# Designing a nanobody against a CFEM domain-containing protein

The target was a CFEM domain-containing protein: MKLTTLLAVTLATLAASQTINDVPKCAIPCLDDAIKSKTSCDVKDYKCVCKKENFRKVQGAATACVVQKCGSDVALQQVLPATRKLCAAQ

The starting binder was a 118-residue nanobody (VHH): QVQLQESGGGLVQPGGSLRLSCIASGRIDDDSNIGWFRQVPGKERTFVSGINWENGSAYYVNSVKGRFTISRDRAKNTVYLQMNSLKPEDTAVYYCAAFEELLDFTYWGQGTQVTVSS

This is the structural model for those sequences.
């Protein structure tokens, strides 16, 4: 494998890891539970989770938990943009 | 696409009650959430309450917990907001909204006025 190919794969992996870190911690259990209950994805397989059908199901199922654990302001101003950014990186 | 129609607003004394209704026309996906926002003139709309259409899980902003109850009737395509122990600070235009993304409301009703004053 060429060094440049290894570096490109490594950078993409790090970028995805850093975007999940932008998601407020209060929302993570809510999202993990929704992924487990509504999709066949592994909870850290964001490429799978971020497919439109899967992500819609995850968002729909997670909302009550996220608002309860994070509050509606954090949900709107931080969780939503961070999850959009996470899925855009996939 | 869903269209939303609110009703049930009005004038009420502090401590009183109102029941708002939101009738949806069109199909509501099981993954959808439907909820209520309110707006005081000159300010942004703020979240009040929401409900998961499929399983009925309800959630509220802290200032209305214990006073407001959201519910849905899937057979009537309707969401209700029972508002008890109303306070003057609950005075606002109440909007029904439906959303496909986490609290990113795609569809809005026209609003119904709730006024709480002596």
């Amino acid at each position: 494998m060429k060094l440049t190919t290894l570096l490109a794969v490594t950078l993409a992996t790090l970028a995805a890891s850093q975007t999940i870190n932008d998601v407020p911690k209060c929302a993570i259990p809510c999202l993990d539970d929704a992924i487990k209950s509504k999709t066949s994805c592994d909870v850290k397989d964001y490429k799978c989770v971020c497919k439109k059908e899967n992500f819609r199901k995850v968002q729909g199922a997670a909302t009550a938990c996220v608002v309860q654990k994070c509050g509606s302001d954090v949900a709107l101003q931080q969780v939503l943009p961070a999850t959009r950014k996470l899925c855009a990186a996939q | 696409q869903v269209q939303l129609q609110e009703s049930g607003g009005g004038l009420v004394q502090p401590g009183g009650s109102l029941r708002l209704s939101c009738i949806a026309s069109g199909r509501i996906d099981d993954d959808s959430n439907i909820g209520w926002f309110r707006q005081v003139p000159g300010k942004e709309r703020t979240f009040v309450s929401g409900i998961n259409w499929e399983n009925g899980s309800a959630y509220y902003v802290n200032s209305v917990k214990g006073r407001f109850t959201i519910s849905r009737d899937r057979a009537k395509n309707t969401v209700y907001l029972q508002m008890n122990s109303l306070k003057p600070e609950d005075t606002a235009v109440y909007y029904c909204a439906a959303f496909e993304e986490l609290l990113d409301f795609t569809y809005w009703g026209q609003g119904t006025q709730v006024t709480v004053s002596s």

The site was a largely helical surface. In the nanobody's CDR3 loop, Leu102 and Leu103 covered a mostly nonpolar patch including target Val67, Leu76 and Leu80, while Glu101 and Asp104 formed salt bridges with target Arg84. From CDR1 and CDR2, Asp31 paired with target Arg56 and Glu54 with target Lys38, and Asn33 and Asn52 hydrogen-bonded to the backbone of target Gly60.

All structures and binding changes were computed, not measured in the laboratory. Each variant was made from and compared with the parent, the best design up to that point, and its mutations were kept only if it became the new parent. Numbering is sequential along each chain rather than by an antibody scheme, and residues are the nanobody's unless marked as the target's.

## Variant 1

Ser57Tyr/Phe99Met/Asp104Gly was a poorer predicted binder than the starting design. Tyr57 in CDR2 rested against target Ala64, but Met99 in CDR3 found no stable partner. Gly104 gave up the salt bridge to target Arg84, Glu101 lost its own, and Leu102 left target Val66 and Ala75. The loosened CDR3 probably outweighed the added packing.

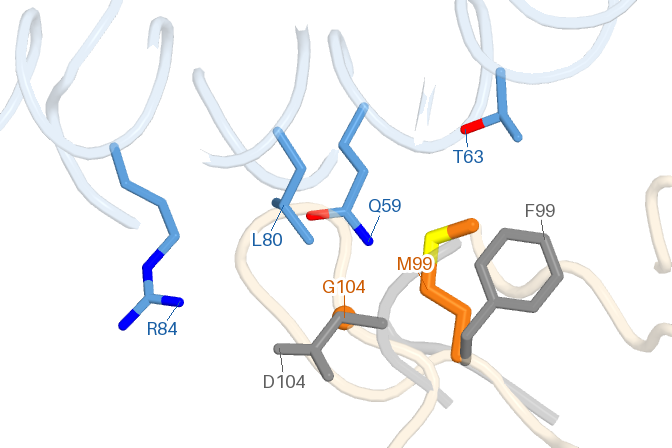
Asp104Gly and Phe99Met with target Gln59, Thr63, Leu80 and Arg84; old side chains are gray, new ones orange and target residues blue. Each close-up shows one of several predicted models, with close polar atoms joined by dashes; the text follows the consensus of the predictions, so the two can differ.

## Variant 2

Asp31Tyr/Glu101Trp/Asp104Tyr was predicted to bind worse. Aromatic rings replaced acids that had paired with target Arg56 and Arg84. Tyr31 lay against target Arg56 and Trp101 against target Lys52, Phe55 and Arg56, but Tyr104 had no lasting contact and both CDR3 leucines lost packing. The rings apparently did not compensate for the missing charge pairs.

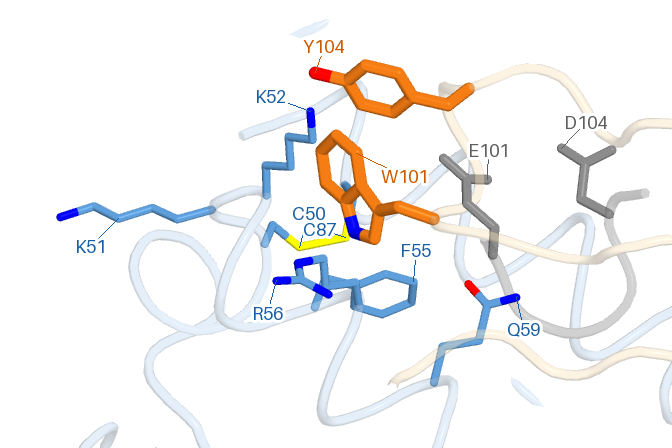
Glu101Trp and Asp104Tyr with target Lys52, Phe55 and Arg56, the parent superimposed on the variant's pose.

## Variant 3

Ser57Gln/Tyr59Leu/Leu102Gly gave a much poorer predicted binder, which could not be placed reliably on the target. Tyr59 in CDR2 had covered target Thr63, Ala64 and Val67, and Leu102 had met target Val66, Ala75 and Leu80. Shrinking one side chain and deleting the other plausibly removed too much nonpolar surface.

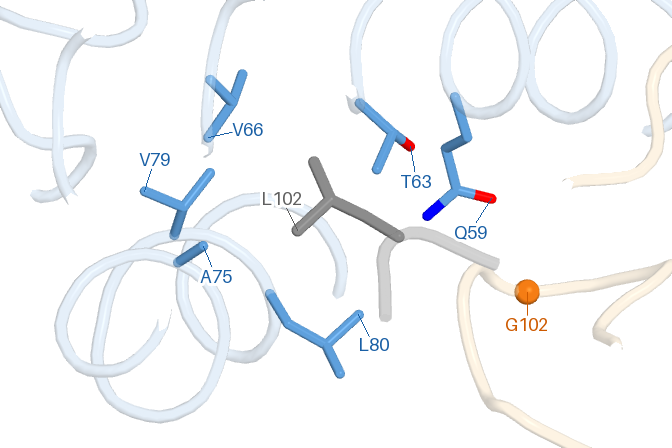
Leu102Gly with target Val66, Ala75 and Leu80, the variant superimposed on the parent's pose.

## Variant 4

Asp29Ser/Asn52Arg/Ser57Tyr was predicted to bind better and became the parent. Where serine had only grazed target Ala64, Tyr57 packed against it and hydrogen-bonded to target Gln68, which Tyr59 now also reached. Arg52 kept the bond to the target Gly60 backbone and added contact with target Ala61, despite lying near the like charge of target Lys38. Ser29 had no stable contact. Broader CDR2 coverage was the likeliest explanation.

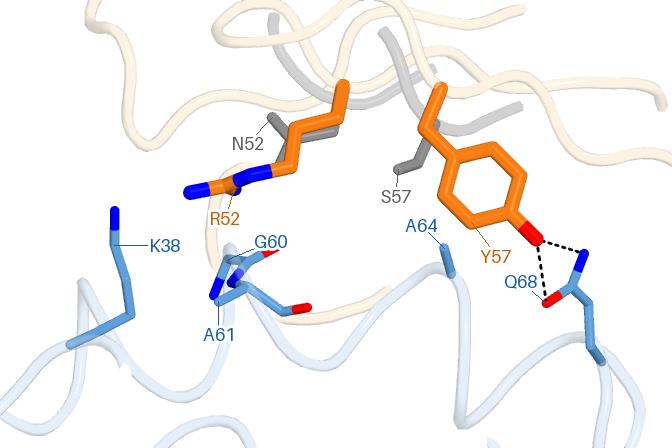
Asn52Arg and Ser57Tyr with target Lys38, Gly60, Ala61, Ala64 and Gln68.

## Variant 5

Arg52Ser/Glu100Gln/Glu101Trp was predicted to bind far worse, and its position on the target was uncertain. In this parent, Glu100 formed a salt bridge with target Arg56, and Glu101 another with target Arg84. Removing both charges while shortening the side chain that reached target Gly60 and Ala61 may have left both loops poorly anchored.

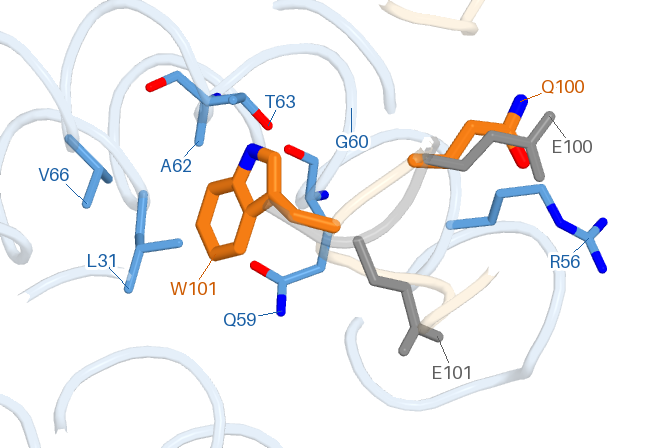
Glu101Trp and Glu100Gln with target Arg56, Gln59 and Gly60, the variant superimposed on the parent's pose.

## Variant 6

Arg52Asn/Tyr57Ser/Leu103Phe was a poorer predicted binder. The CDR2 reversions preserved the bond to target Gly60 but lost both tyrosines' contacts with target Gln68, which bonded to the Ala58 backbone instead. Phe103 kept none of leucine's packing against target Val67, Ser72 and Leu76. Either loop could have caused the decline.

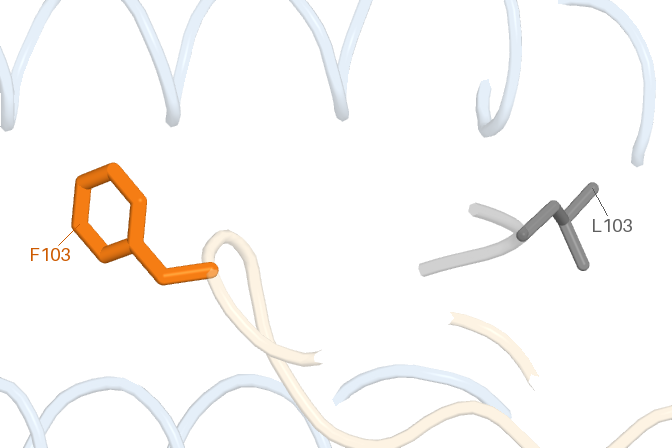
Leu103Phe, with the parent superimposed on the variant's pose and no target residue near enough to draw.

## Variant 7

Asn33Tyr/Phe99Asn/Glu101Thr was a far poorer predicted binder and had no dependable pose. Asn33 in CDR1 had bonded to the target Gly60 backbone and, like Phe99, packed against target Thr63. A tyrosine may have been too bulky so close to the helix, and Thr101 could not replace the salt bridge to target Arg84.

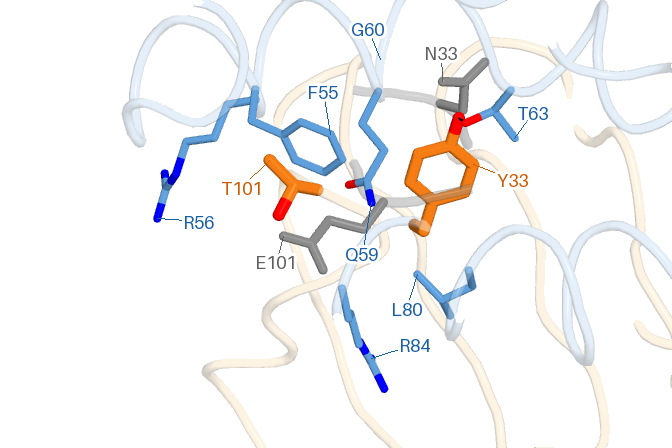
Glu101Thr and Asn33Tyr with target Gln59, Gly60, Thr63 and Arg84.

## Variant 8

With Tyr59Arg/Phe99Leu/Leu102Phe, the nanobody was predicted to bind much worse, and no trustworthy complex emerged. A flexible, charged arginine replaced the ring spanning target Thr63, Ala64, Val67 and Gln68, probably a poor match for that uncharged surface. The CDR3 mutations also reshaped side chains that had met target Thr63, Val66 and Leu80.

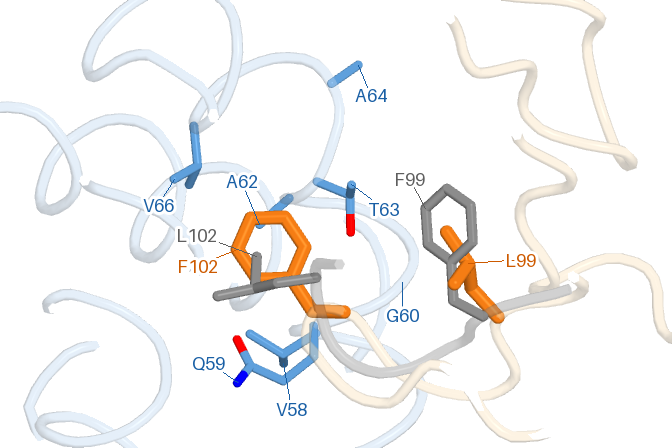
Leu102Phe and Phe99Leu with target Gln59, Thr63 and Val66, the variant superimposed on the parent's pose.

## Variant 9

Tyr57Phe/Glu100Gln/Leu103Thr was predicted to bind far worse, without a well-defined pose. Phe57 lacked the hydroxyl for bonding to target Gln68, Gln100 lacked the charge that paired with target Arg56, and Thr103 offered less nonpolar surface to target Val67 and Leu76. These modest chemical changes may have added up.

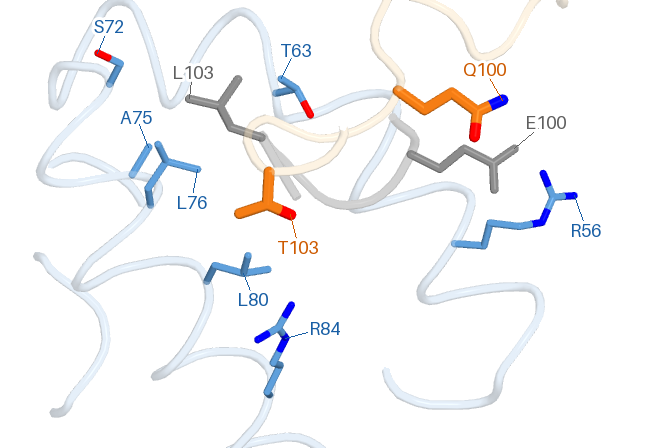
Leu103Thr and Glu100Gln with target Arg56, Thr63, Ser72 and Leu76.

## Variant 10

Arg52Leu/Tyr57Val/Leu102Met produced a much poorer predicted binder. Leu52 lost the hydrogen bond to target Gly60, and Val57 lost the one to target Gln68 and only brushed target Ala64. Met102 skimmed target Gln59 and Leu80, whereas leucine had sat against target Val66 and Leu80. Hydrophobicity alone seemed no substitute for fit and hydrogen bonding.

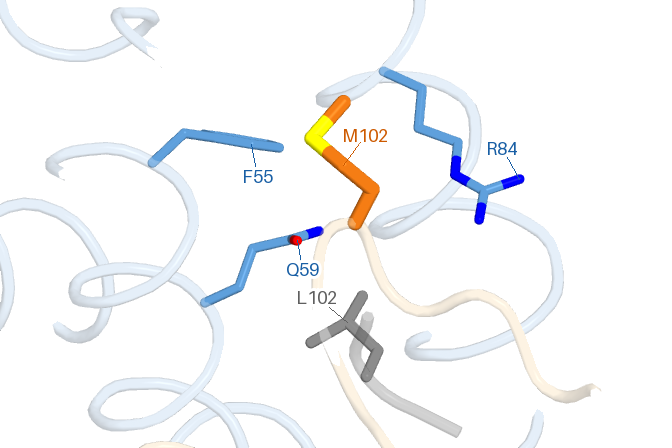
Leu102Met with target Phe55, Gln59 and Arg84, the parent superimposed on the variant's pose.

## Variant 11

Ile34Met/Leu103Phe/Asp104Gly was predicted to bind much worse. Position 34 in CDR1 made no stable target contact before or after. Phe103 retained only target Leu76 among leucine's partners, and Gly104 lost the salt bridge to target Arg84. CDR3 thus appeared to surrender packing and charge pairing with nothing in return.

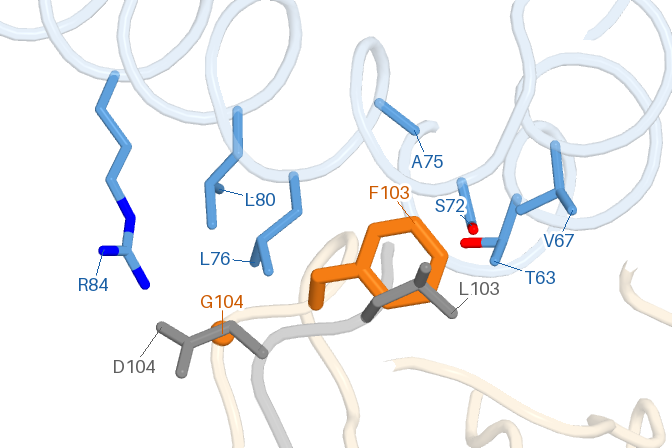
Leu103Phe and Asp104Gly with target Val67, Ser72, Leu76, Leu80 and Arg84.

## Variant 12

Arg52Asn/Leu103Phe/Asp104Lys was a far poorer predicted binder, with no reliable placement. Lys104 put a positive charge where aspartate had paired with target Arg84, so repulsion was plausible. Phe103 had already fitted poorly in variants 6 and 11, and could also have contributed.

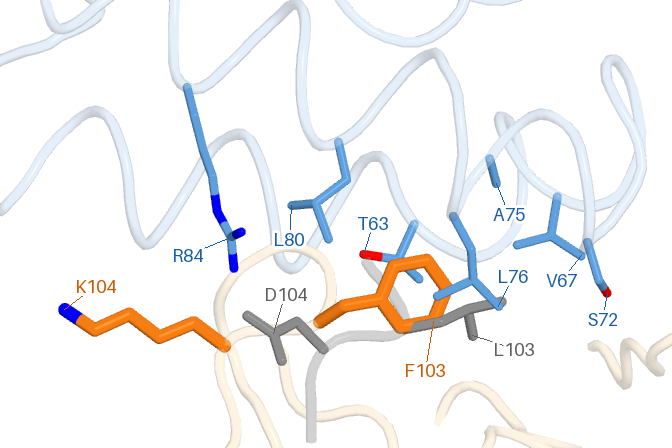
Leu103Phe and Asp104Lys with target Val67, Leu76, Leu80 and Arg84.

## Variant 13

Tyr59Asp/Glu101Asp/Leu103Ile was predicted to bind far worse, and its binding mode was unresolved. The CDR3 mutations were conservative, although they altered the reach toward target Arg84 and the shape presented to target Leu76. Asp59 was the stronger suspect, since a short, charged side chain could hardly cover target Ala64 and Val67 as tyrosine had.

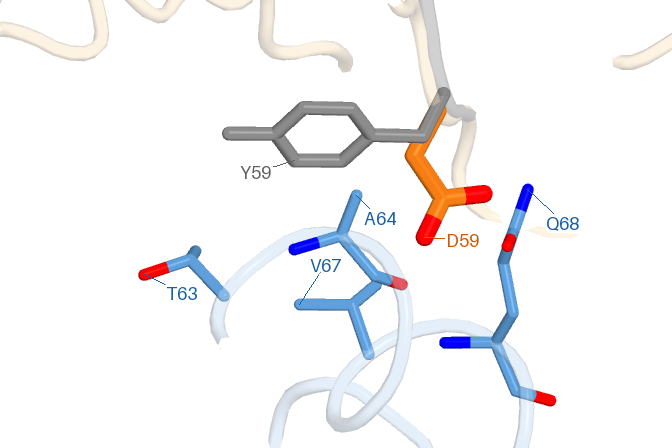
Tyr59Asp with target Thr63, Ala64, Val67 and Gln68, the variant superimposed on the parent's pose.

## Variant 14

Asn55Asp/Leu103Glu yielded a much poorer predicted binder that lacked a credible pose. Asn55 in CDR2 had no lasting target contact, whereas Leu103 lay against target Val67, Ser72 and Leu76. With the rest of CDR3 unchanged, glutamate may have been unable either to occupy that mostly nonpolar patch or to settle elsewhere.

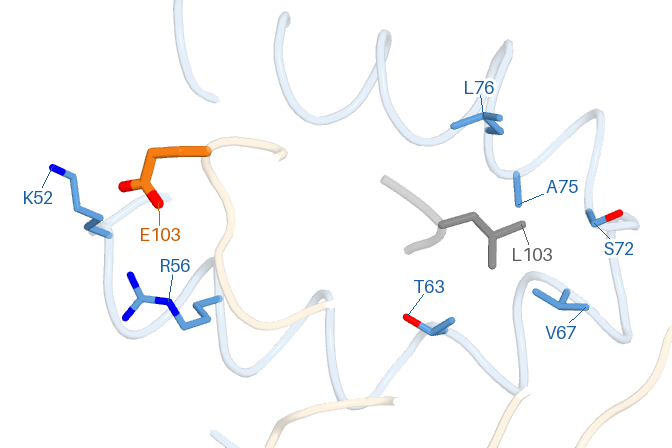
Leu103Glu with target Val67, Ser72 and Leu76, the variant superimposed on the parent's pose.

## Variant 15

Phe99Met/Leu103Glu/Asp104Gly was a better predicted binder and replaced the parent. CDR3 engaged the target differently. Glu103 left the nonpolar patch and made a backbone hydrogen bond with target Arg84, whose salt bridge to position 104 was gone. Phe105 packed against target Leu76, Met99 against target Gln59, and Leu102 now lay against target Phe55.

Each mutation had appeared earlier in a poorer predicted binder, so the benefit seemed to depend on context. Glycine's flexibility may have let the loop move Glu103 aside while Phe105 took over the packing.

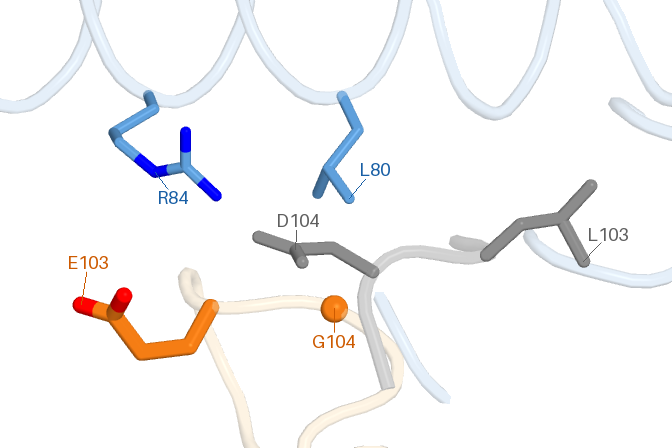
Leu103Glu and Asp104Gly with target Leu80 and Arg84, the previous parent superimposed on the variant's pose.

## Variant 16

Asn33Ser/Tyr59Ser/Leu102Trp was predicted to bind much worse and could not be positioned with confidence. The serines shortened the side chain bonded to target Gly60 and removed the ring covering target Thr63, Ala64, Val67 and Gln68. Tryptophan may also have been too large for leucine's place beside target Phe55.

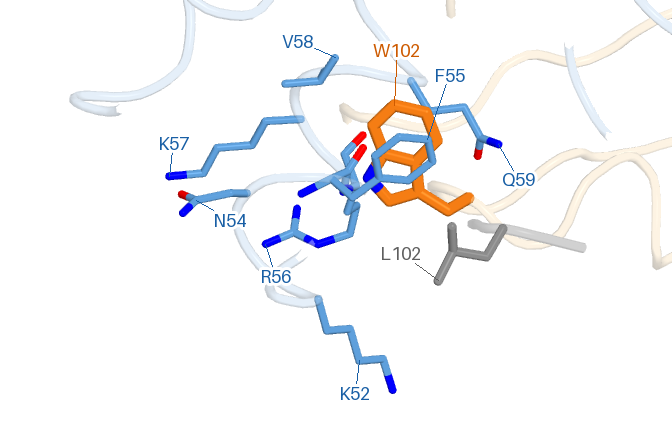
Leu102Trp with target Lys52, Phe55, Arg56 and Gln59, the variant superimposed on the parent's pose.

## Variant 17

Glu100Gln/Thr106Ser was predicted to bind better and was carried forward. Gln100 only grazed target Arg56, and position 106 in CDR3 had no stable contact, so the contacts did not explain the gain. Unlike in the parent of variants 5 and 9, however, Glu100 no longer had a salt bridge to lose.

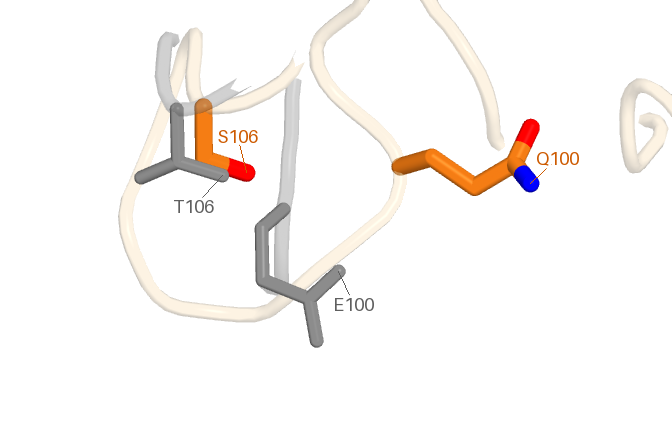
Glu100Gln and Thr106Ser, with no target residue near enough to draw.

## Variant 18

Arg52Asn/Tyr57Ser/Gly104Lys was a far poorer predicted binder. Asn52 kept the bond to target Gly60, but Ser57 and Tyr59 both lacked contact with target Gln68. Lys104 barely reached target Arg84, Glu101 lost a backbone hydrogen bond to target Gln59, and framework Phe47 left target Val67. Weaker CDR2 packing and a disturbed CDR3 probably both mattered.

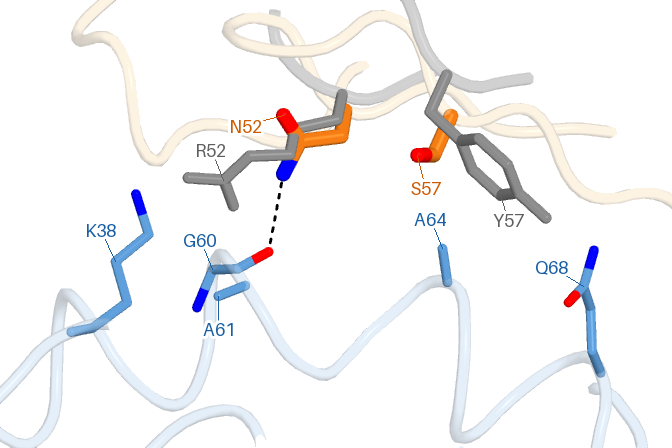
Arg52Asn and Tyr57Ser with target Lys38, Gly60, Ala61, Ala64 and Gln68.

## Variant 19

Asp31Glu/Arg52Asn/Glu101Asp was predicted to bind about as well as the parent, which was retained. Glu31 still packed against target Arg56 and Lys57, Asp101 kept the backbone bond to target Gln59, and Asn52 kept the bond to target Gly60. Arginine thus appeared dispensable at position 52, pointing to Tyr57 as the likelier contributor in variant 4.

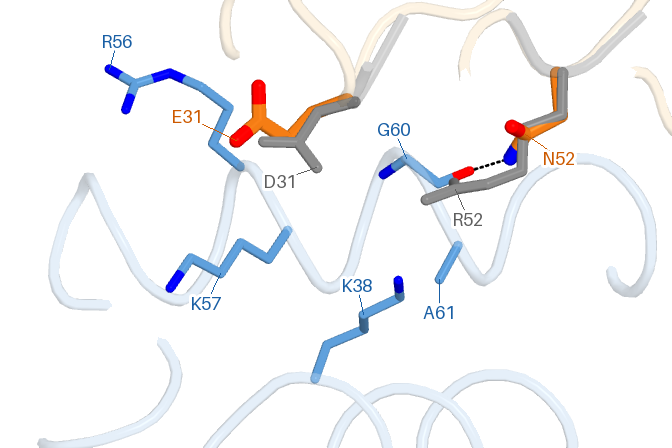
Asp31Glu and Arg52Asn with target Lys38, Arg56, Lys57, Gly60 and Ala61.

## The final design

Variant 17 was the best overall. It carried Asp29Ser/Asn52Arg/Ser57Tyr/Phe99Met/Glu100Gln/Leu103Glu/Asp104Gly/Thr106Ser, had a confidently modelled interface and was predicted to bind far better than the starting design.

Its sequence was: QVQLQESGGGLVQPGGSLRLSCIASGRISDDSNIGWFRQVPGKERTFVSGIRWENGYAYYVNSVKGRFTISRDRAKNTVYLQMNSLKPEDTAVYYCAAMQELEGFSYWGQGTQVTVSS

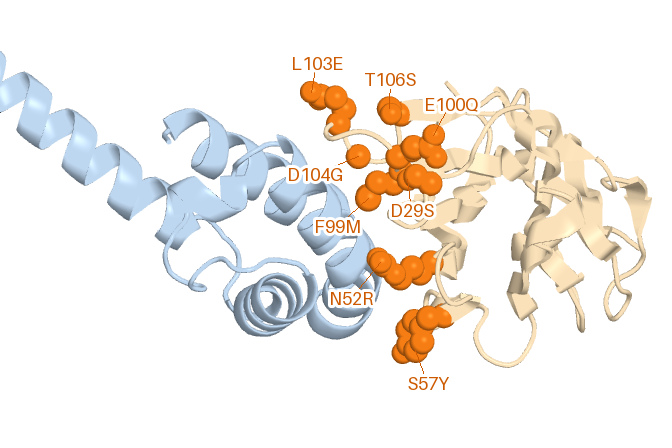
The final complex, with the target pale blue, the nanobody pale orange and side chains that differ from the start as orange spheres.

## What the predictions favored

Because mutations were always tested in groups, preferences at single positions remained inferences. The predictions favored tyrosines at 57 and 59, their rings covering the target helix from Thr63 to Gln68 and Tyr57 hydrogen-bonding to target Gln68. They also favored hydrogen-bond donors for the target Gly60 backbone: asparagine at 33, and arginine or asparagine at 52. Glu54, never mutated, paired with target Lys38, and either acid seemed acceptable at 31 and 101.

Nonpolar side chains carried much of the rest. Met99 met target Gln59 and Thr63, Leu102 lay against target Lys52, Phe55 and Arg56, and Phe105 joined framework Phe37 and Phe47 around target Leu76. Glu103 was favored only together with Met99 and Gly104, and Gln100 only alongside Ser106 in that rearranged loop.

The predictions argued against replacing Asn33, Tyr59 or Leu102, removing the ring or hydroxyl of Tyr57, and placing phenylalanine at 103 or lysine at 104. They also disfavored giving up CDR3's salt bridges or leucine packing unless the loop gained other contacts in exchange.